# Nanobody designs against ribosome-binding factor A

The target was ribosome-binding factor A from an unclassified member of the Parcubacteria group.

Target sequence: MSERMLHVNERIQQVLAEVLSKEAEIPAEYFISVTKVNCAPNLRNAFVSVSIFPFAKAKEGLEYLNKHKRFIQGLFGEHINLKFTPVIEYRLDESEQTADEIYQIIDHL

Starting nanobody, numbered sequentially: EVQLVESGGGLVQAGGSLRLSCVASGITVDDHILAWYRQPPGNERDWVATIFKTRIGYADSVKGRFTVSRDNAKNTLYLQMNSLEPEDTATYYCWDHNNKIWGQGTLVTVSS

All structures and binding effects described here were computed, and confirming them would take experiments.

1. The first design changed the binder's phenylalanine 52 to tyrosine and arginine 55 to tryptophan. Both original residues lay against target Phe31, and Arg55 hydrogen-bonded to the target backbone at Pro27, Ala28 and Tyr30. Predicted binding was greatly reduced. No reliable complex emerged, possibly because tryptophan could not reproduce arginine's spread of hydrogen bonds.

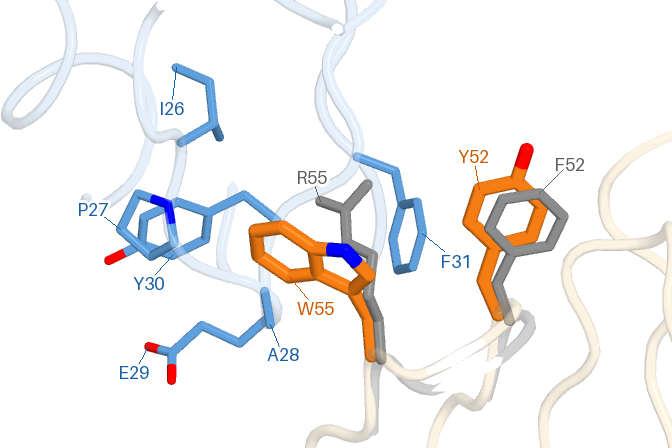
Arginine 55 to tryptophan and phenylalanine 52 to tyrosine, overlaid on the earlier pose near target Pro27 and Phe31, with old side chains gray, new ones orange and target residues blue. Only one of the repeated predictions is pictured each time, with dashes for its possible hydrogen bonds; only those that persist from model to model count as bonds in the text.

2. Threonine 50 to valine and lysine 100 to tyrosine were made in the starting nanobody, where Thr50 touched target Phe53 and Lys100 formed a salt bridge with target Glu96. The pair was expected to enhance affinity and became the running best. In a different pose, Val50 met target Phe31 and Phe53, while Tyr100 contacted target Phe55 and Gln97 and hydrogen-bonded to the Asp93 backbone. Better covering of these aromatic rings may have outweighed the lost salt bridge.

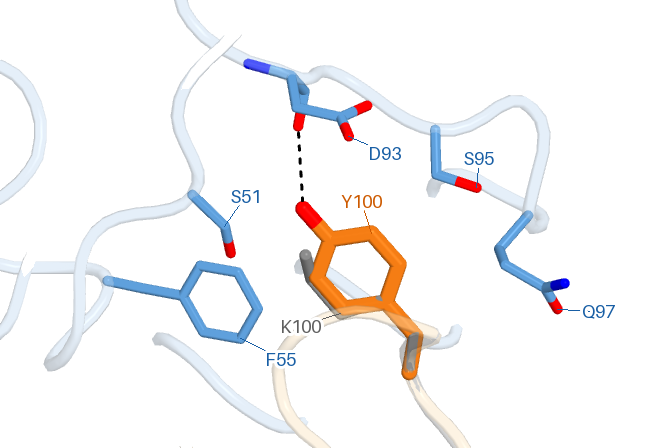
Lysine 100 to tyrosine near target Phe55, Asp93 and Gln97, with the old binder overlaid on the new pose.

3. This design changed valine 50 to isoleucine, isoleucine 56 to leucine and tyrosine 100 to phenylalanine. Val50 and Tyr100 held the contacts just described, and Ile56 grazed target Phe31. Predicted binding fell sharply. The binder could not be placed with confidence, leaving the cause open.

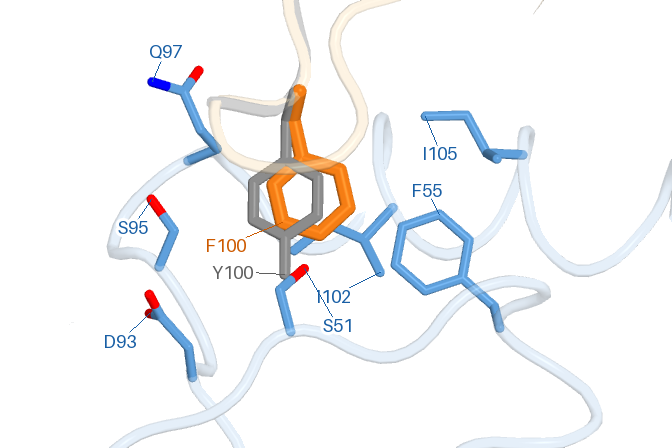
Tyrosine 100 to phenylalanine on the earlier pose, near target Phe55, Asp93 and Gln97.

4. Alanine 35 to methionine came with phenylalanine 52 to leucine and asparagine 99 to serine. Ala35 brushed target Phe53, Phe52 rested on target Phe31 and Ser33, and Asn99 had no lasting contact. The mutations were expected to reduce affinity greatly. No dependable pose remained, perhaps through crowding by methionine or loss of the ring at 52.

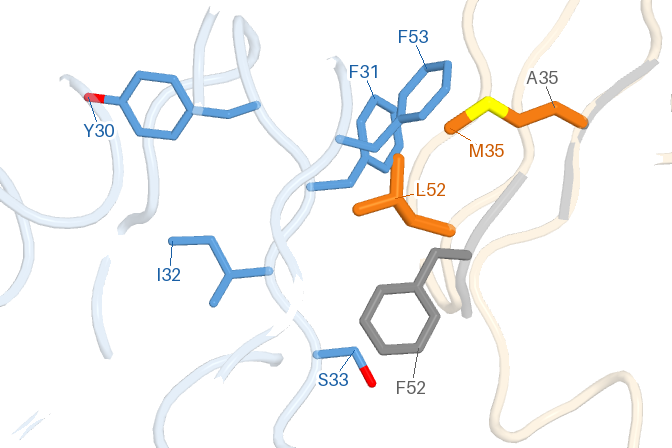
Phenylalanine 52 to leucine and alanine 35 to methionine on the earlier pose, near target Phe31, Ser33 and Phe53.

5. In CDR2, lysine 53 and arginine 55 both changed to phenylalanine. Lys53 skimmed target Ser21, while Arg55 touched target Phe31 and bonded to the backbone of Pro27 and Tyr30. Predicted binding was much reduced, with no clear docking arrangement. Phenylalanine's side chain cannot donate hydrogen bonds, a likely handicap at 55.

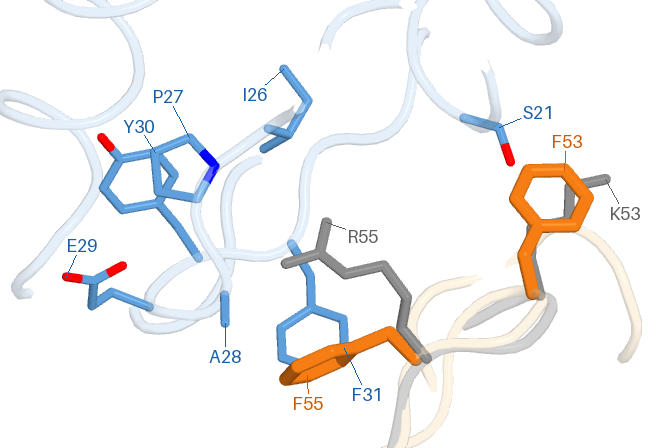
Arginine 55 and lysine 53 to phenylalanine on the earlier pose, near target Ser21, Pro27 and Tyr30.

6. Valine 50 to tyrosine, histidine 97 to tryptophan and tyrosine 100 to leucine altered residues that together covered target Phe31, Phe53 and Phe55. His97 also hydrogen-bonded with target Ser51 and Ile52. A large loss of affinity was predicted. The complex became uncertain, and the bigger rings at 50 and 97 may not have fitted.

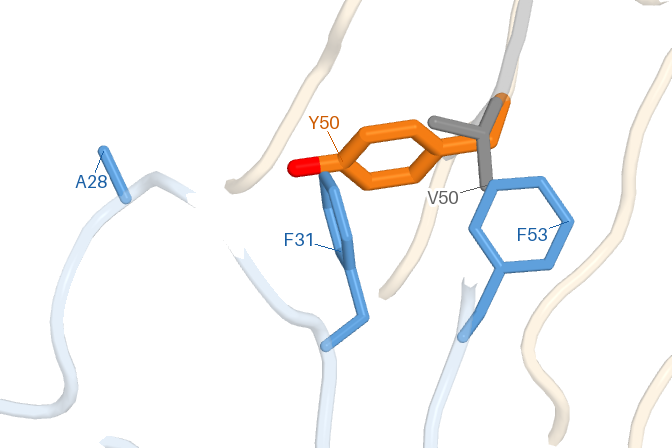
Valine 50 to tyrosine on the earlier pose, near target Phe31 and Phe53.

7. Two reversions, valine 50 to threonine and tyrosine 100 to lysine, accompanied phenylalanine 52 to asparagine. Val50 and Phe52 shared target Phe31, and Tyr100 touched target Phe55. Predicted binding dropped steeply, and no credible pose was found. Only Asn52 distinguished this sequence from the start, suggesting that the ring mattered in that background.

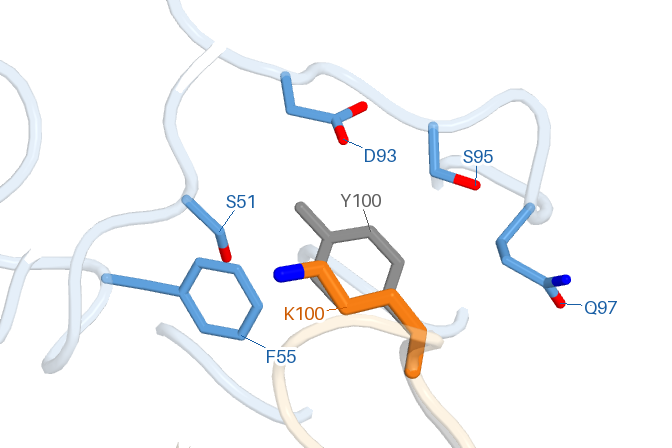
Tyrosine 100 to lysine on the earlier pose, near target Phe55, Asp93 and Gln97.

8. Valine 50 to isoleucine and isoleucine 56 to leucine were tried with Tyr100 retained. Val50 contacted target Phe31 and Phe53, and Ile56 only just reached Phe31. Predicted binding was greatly reduced, without a reliable pose. Design 3's loss therefore did not require removing the tyrosine hydroxyl. Space at 50 may have been tight, although Leu56 could also have been responsible.

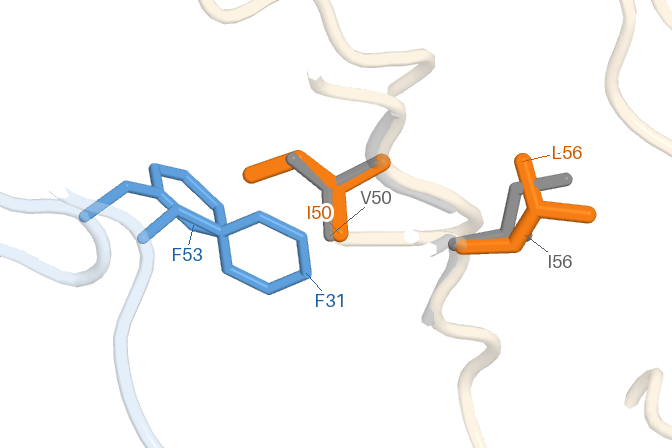
Valine 50 to isoleucine and isoleucine 56 to leucine on the earlier pose, near target Phe31 and Phe53.

9. In CDR3, histidine 97 changed to isoleucine and tyrosine 100 to histidine. Both original residues touched target Phe55 and hydrogen-bonded to the target backbone. This was expected to reduce affinity severely. Placement became uncertain, perhaps because the replacements could not maintain that mix of ring contacts and hydrogen bonds.

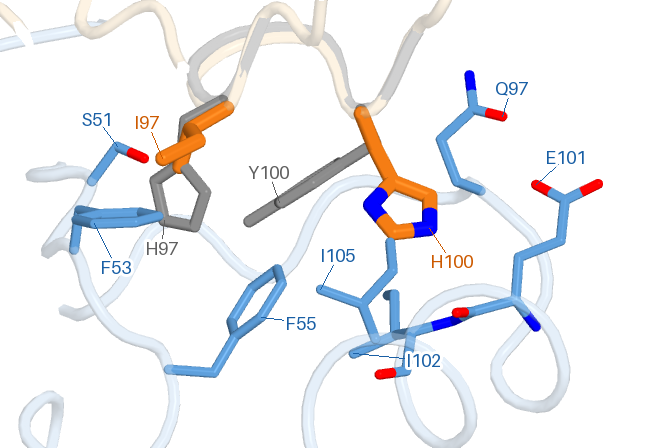
Tyrosine 100 to histidine and histidine 97 to isoleucine on the earlier pose, near target Ser51, Phe53 and Phe55.

10. Isoleucine 33 to leucine was paired with valine 50 to asparagine. Both original residues touched target Phe31 and Phe53, and Ile33 also reached target Ile32 and Ser33. Predicted binding was reduced. The pose shifted, with Leu33 keeping only the phenylalanine contacts and Asn50 bonding instead to the backbone of target Glu29. That bond probably did not repay the lost hydrophobic contact.

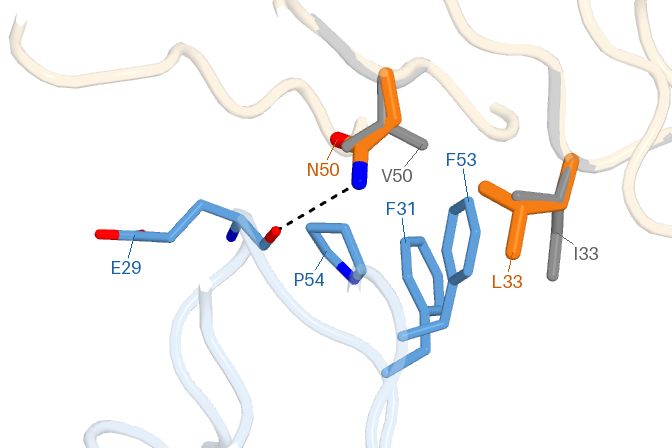
Isoleucine 33 to leucine and valine 50 to asparagine near target Glu29, Phe31 and Phe53, with the old binder overlaid on the new pose.

11. Phenylalanine 52 to arginine and tyrosine 100 to lysine replaced rings lying against target Phe31 and Phe55, respectively. Expected affinity was far lower, and no convincing complex formed in the prediction. Charged side chains plausibly suited these nonpolar surfaces poorly.

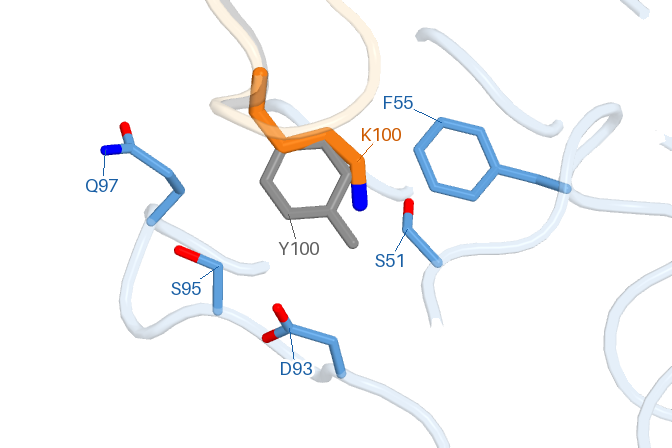
Tyrosine 100 to lysine on the earlier pose, beside target Ser51, Phe55 and Asp93.

12. This design changed threonine 28 to isoleucine, aspartate 31 to asparagine and isoleucine 56 to methionine. Thr28 had no persistent contact, Asp31 grazed target Ser33, and Ile56 grazed target Phe31. Predicted binding was improved, making this the running best. The Asn31 backbone hydrogen-bonded to target Ser33, while Ile28 and Met56 added no contacts. Because that bond did not use the new side chain, the contacts explained little of the gain.

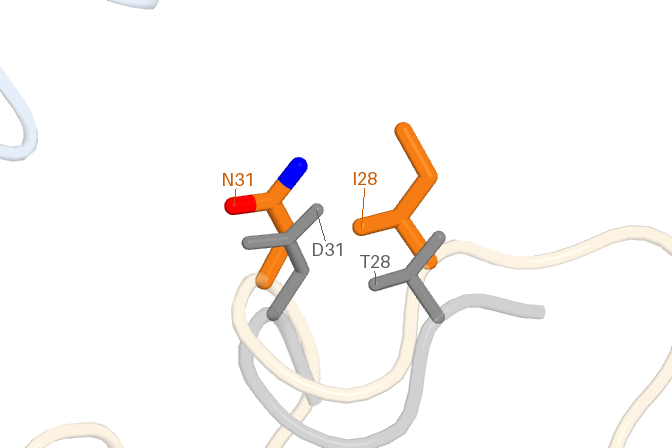
Aspartate 31 to asparagine and threonine 28 to isoleucine, with no target residue close enough to draw.

13. Phenylalanine 52 to tyrosine, lysine 53 to threonine and tyrosine 100 to leucine followed. Phe52 now touched target Phe31, Ile32 and Ser33, Lys53 brushed target Ser21, and Tyr100 met target Phe55, Ser95 and Ala99. The combination was expected to reduce affinity. Tyr52 and Leu100 kept the same partners and Thr53 settled against Ser21, but binder Arg55 lost a hydrogen bond to the backbone of target Ala28, which may have contributed.

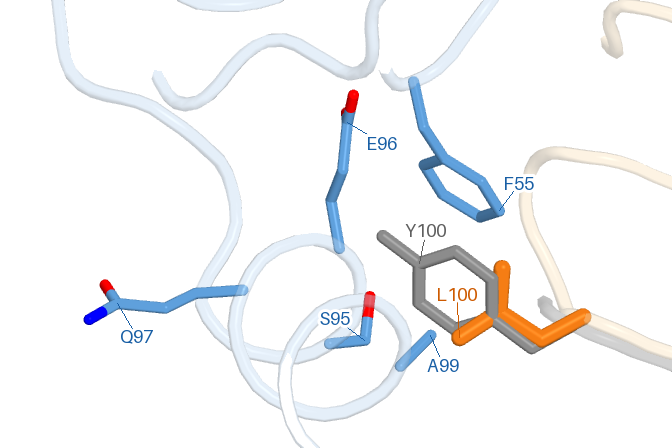
Tyrosine 100 to leucine near target Phe55, Ser95 and Ala99.

14. Valine 50 to leucine and tyrosine 100 to tryptophan enlarged one side chain facing target Phe31 and Phe53 and another facing target Phe55. Predicted binding was greatly reduced. No pose could be trusted, consistent with limited room at either site.

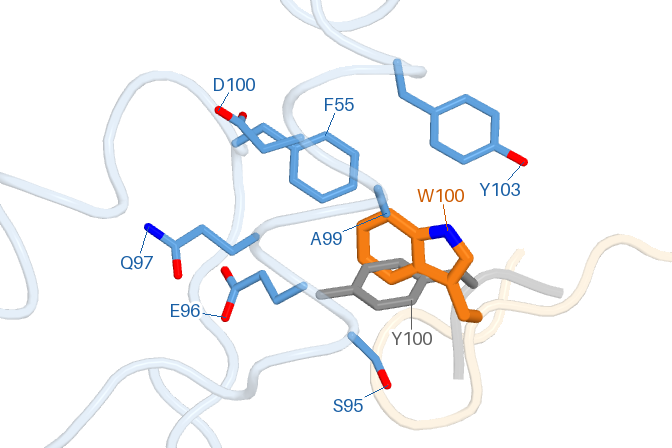
Tyrosine 100 to tryptophan on the earlier pose, near target Phe55, Ser95 and Ala99.

15. Asparagine 31 to arginine joined arginine 55 to glutamate and tyrosine 100 to methionine. Asn31 bonded to target Ser33, Arg55 bonded to target Pro27, Ala28 and Tyr30, and Tyr100 covered target Phe55. Predicted affinity fell heavily, leaving no well-defined complex. Glutamate cannot donate hydrogen bonds to backbone carbonyls, a likely part of the loss.

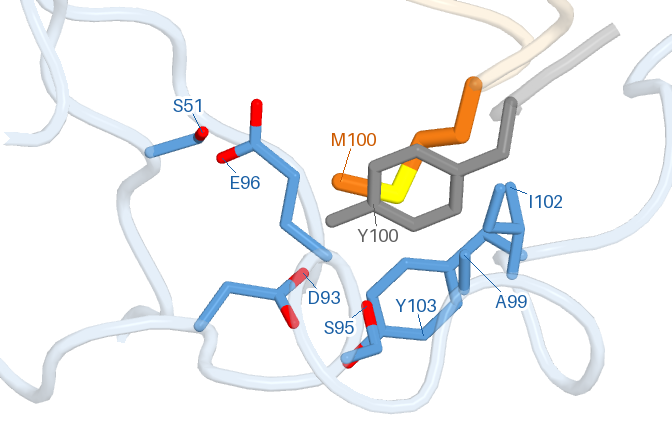
Tyrosine 100 to methionine near target Ser95, Glu96 and Ala99.

16. Asparagine 31 changed to aspartate, phenylalanine 52 to asparagine and tyrosine 100 to lysine. Their target partners had included Ser33, Phe31 and Phe55, respectively. Predicted binding was reduced. Asp31 kept the backbone bond, and Lys100 gained a hydrogen bond to target Ser51 and a salt bridge to Glu96. However, Asn52 touched only Phe31 and binder Arg55 lost its bond to target Ala28, losses that apparently outweighed the gains.

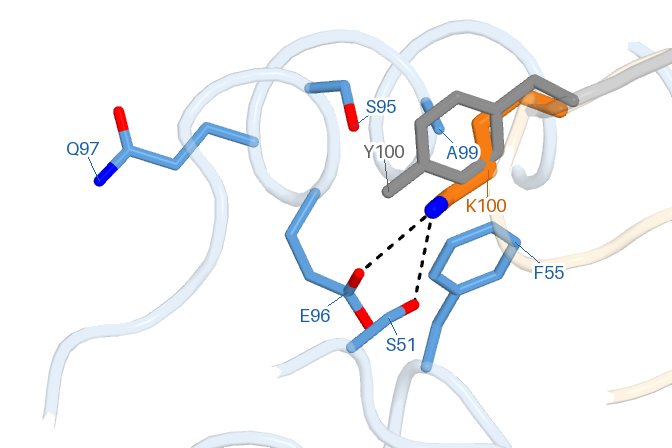
Tyrosine 100 to lysine near target Ser51, Phe55 and Glu96.

17. Phenylalanine 52 to tyrosine was combined with glycine 57 to alanine. Phe52 lay along target Phe31, Ile32 and Ser33, while Gly57 scarcely reached Phe31. Predicted binding was improved, and both mutations entered the running best. Ala57 rested against Phe31, and Tyr52 retained Phe31 and Ser33, although binder Asn31 lost its hydrogen bond. Alanine's methyl may have filled a gap, but neither mutation was tested alone.

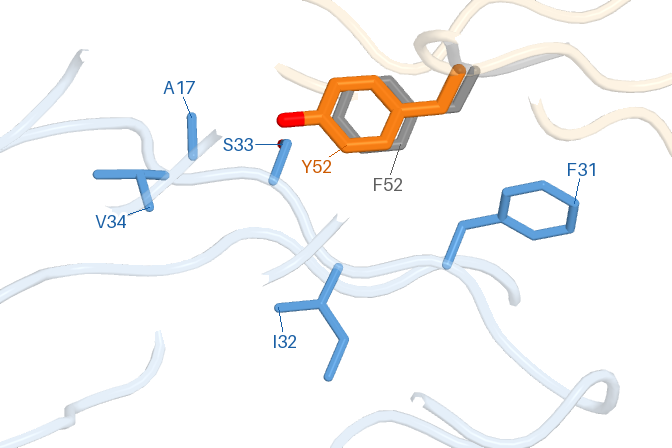
Phenylalanine 52 to tyrosine near target Phe31, Ile32 and Ser33.

Design 17 was the best overall, with predicted binding greatly improved over the start. It carried Ile28, Asn31, Val50, Tyr52, Met56, Ala57 and Tyr100.

Final sequence: EVQLVESGGGLVQAGGSLRLSCVASGIIVDNHILAWYRQPPGNERDWVAVIYKTRMAYADSVKGRFTVSRDNAKNTLYLQMNSLEPEDTATYYCWDHNNYIWGQGTLVTVSS

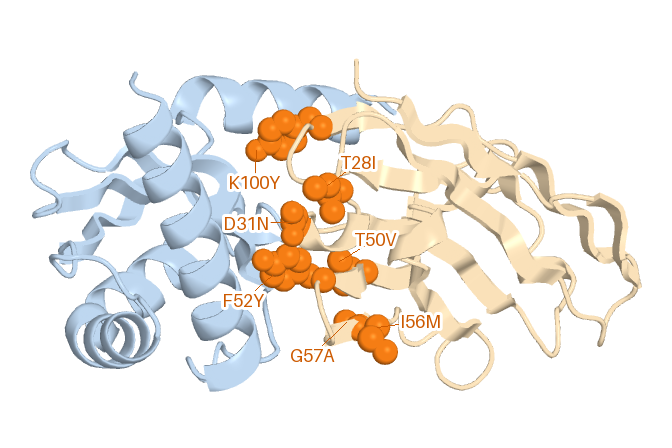
The final complex, with the target pale blue, the binder pale orange and side chains differing from the start as orange spheres.

The predictions favored close hydrophobic cover of target Phe31, Phe53 and Phe55. On the binder, this meant aliphatic Ile33 and compact Val50 against the first two, an aromatic ring at 52 and small Ala57 against Phe31, Trp47 against Phe53, and Trp95, His97 and Tyr100 around Phe55. They also favored side chains that hydrogen-bonded to the target backbone: Arg55 to the loop at Pro27, Ala28 and Tyr30, and His97 to Ile52. They argued against larger or polar residues at 50, nonaromatic residues at 52, and replacing Arg55, His97 or Tyr100. Since mutations came in groups, these preferences for individual positions remained inferences.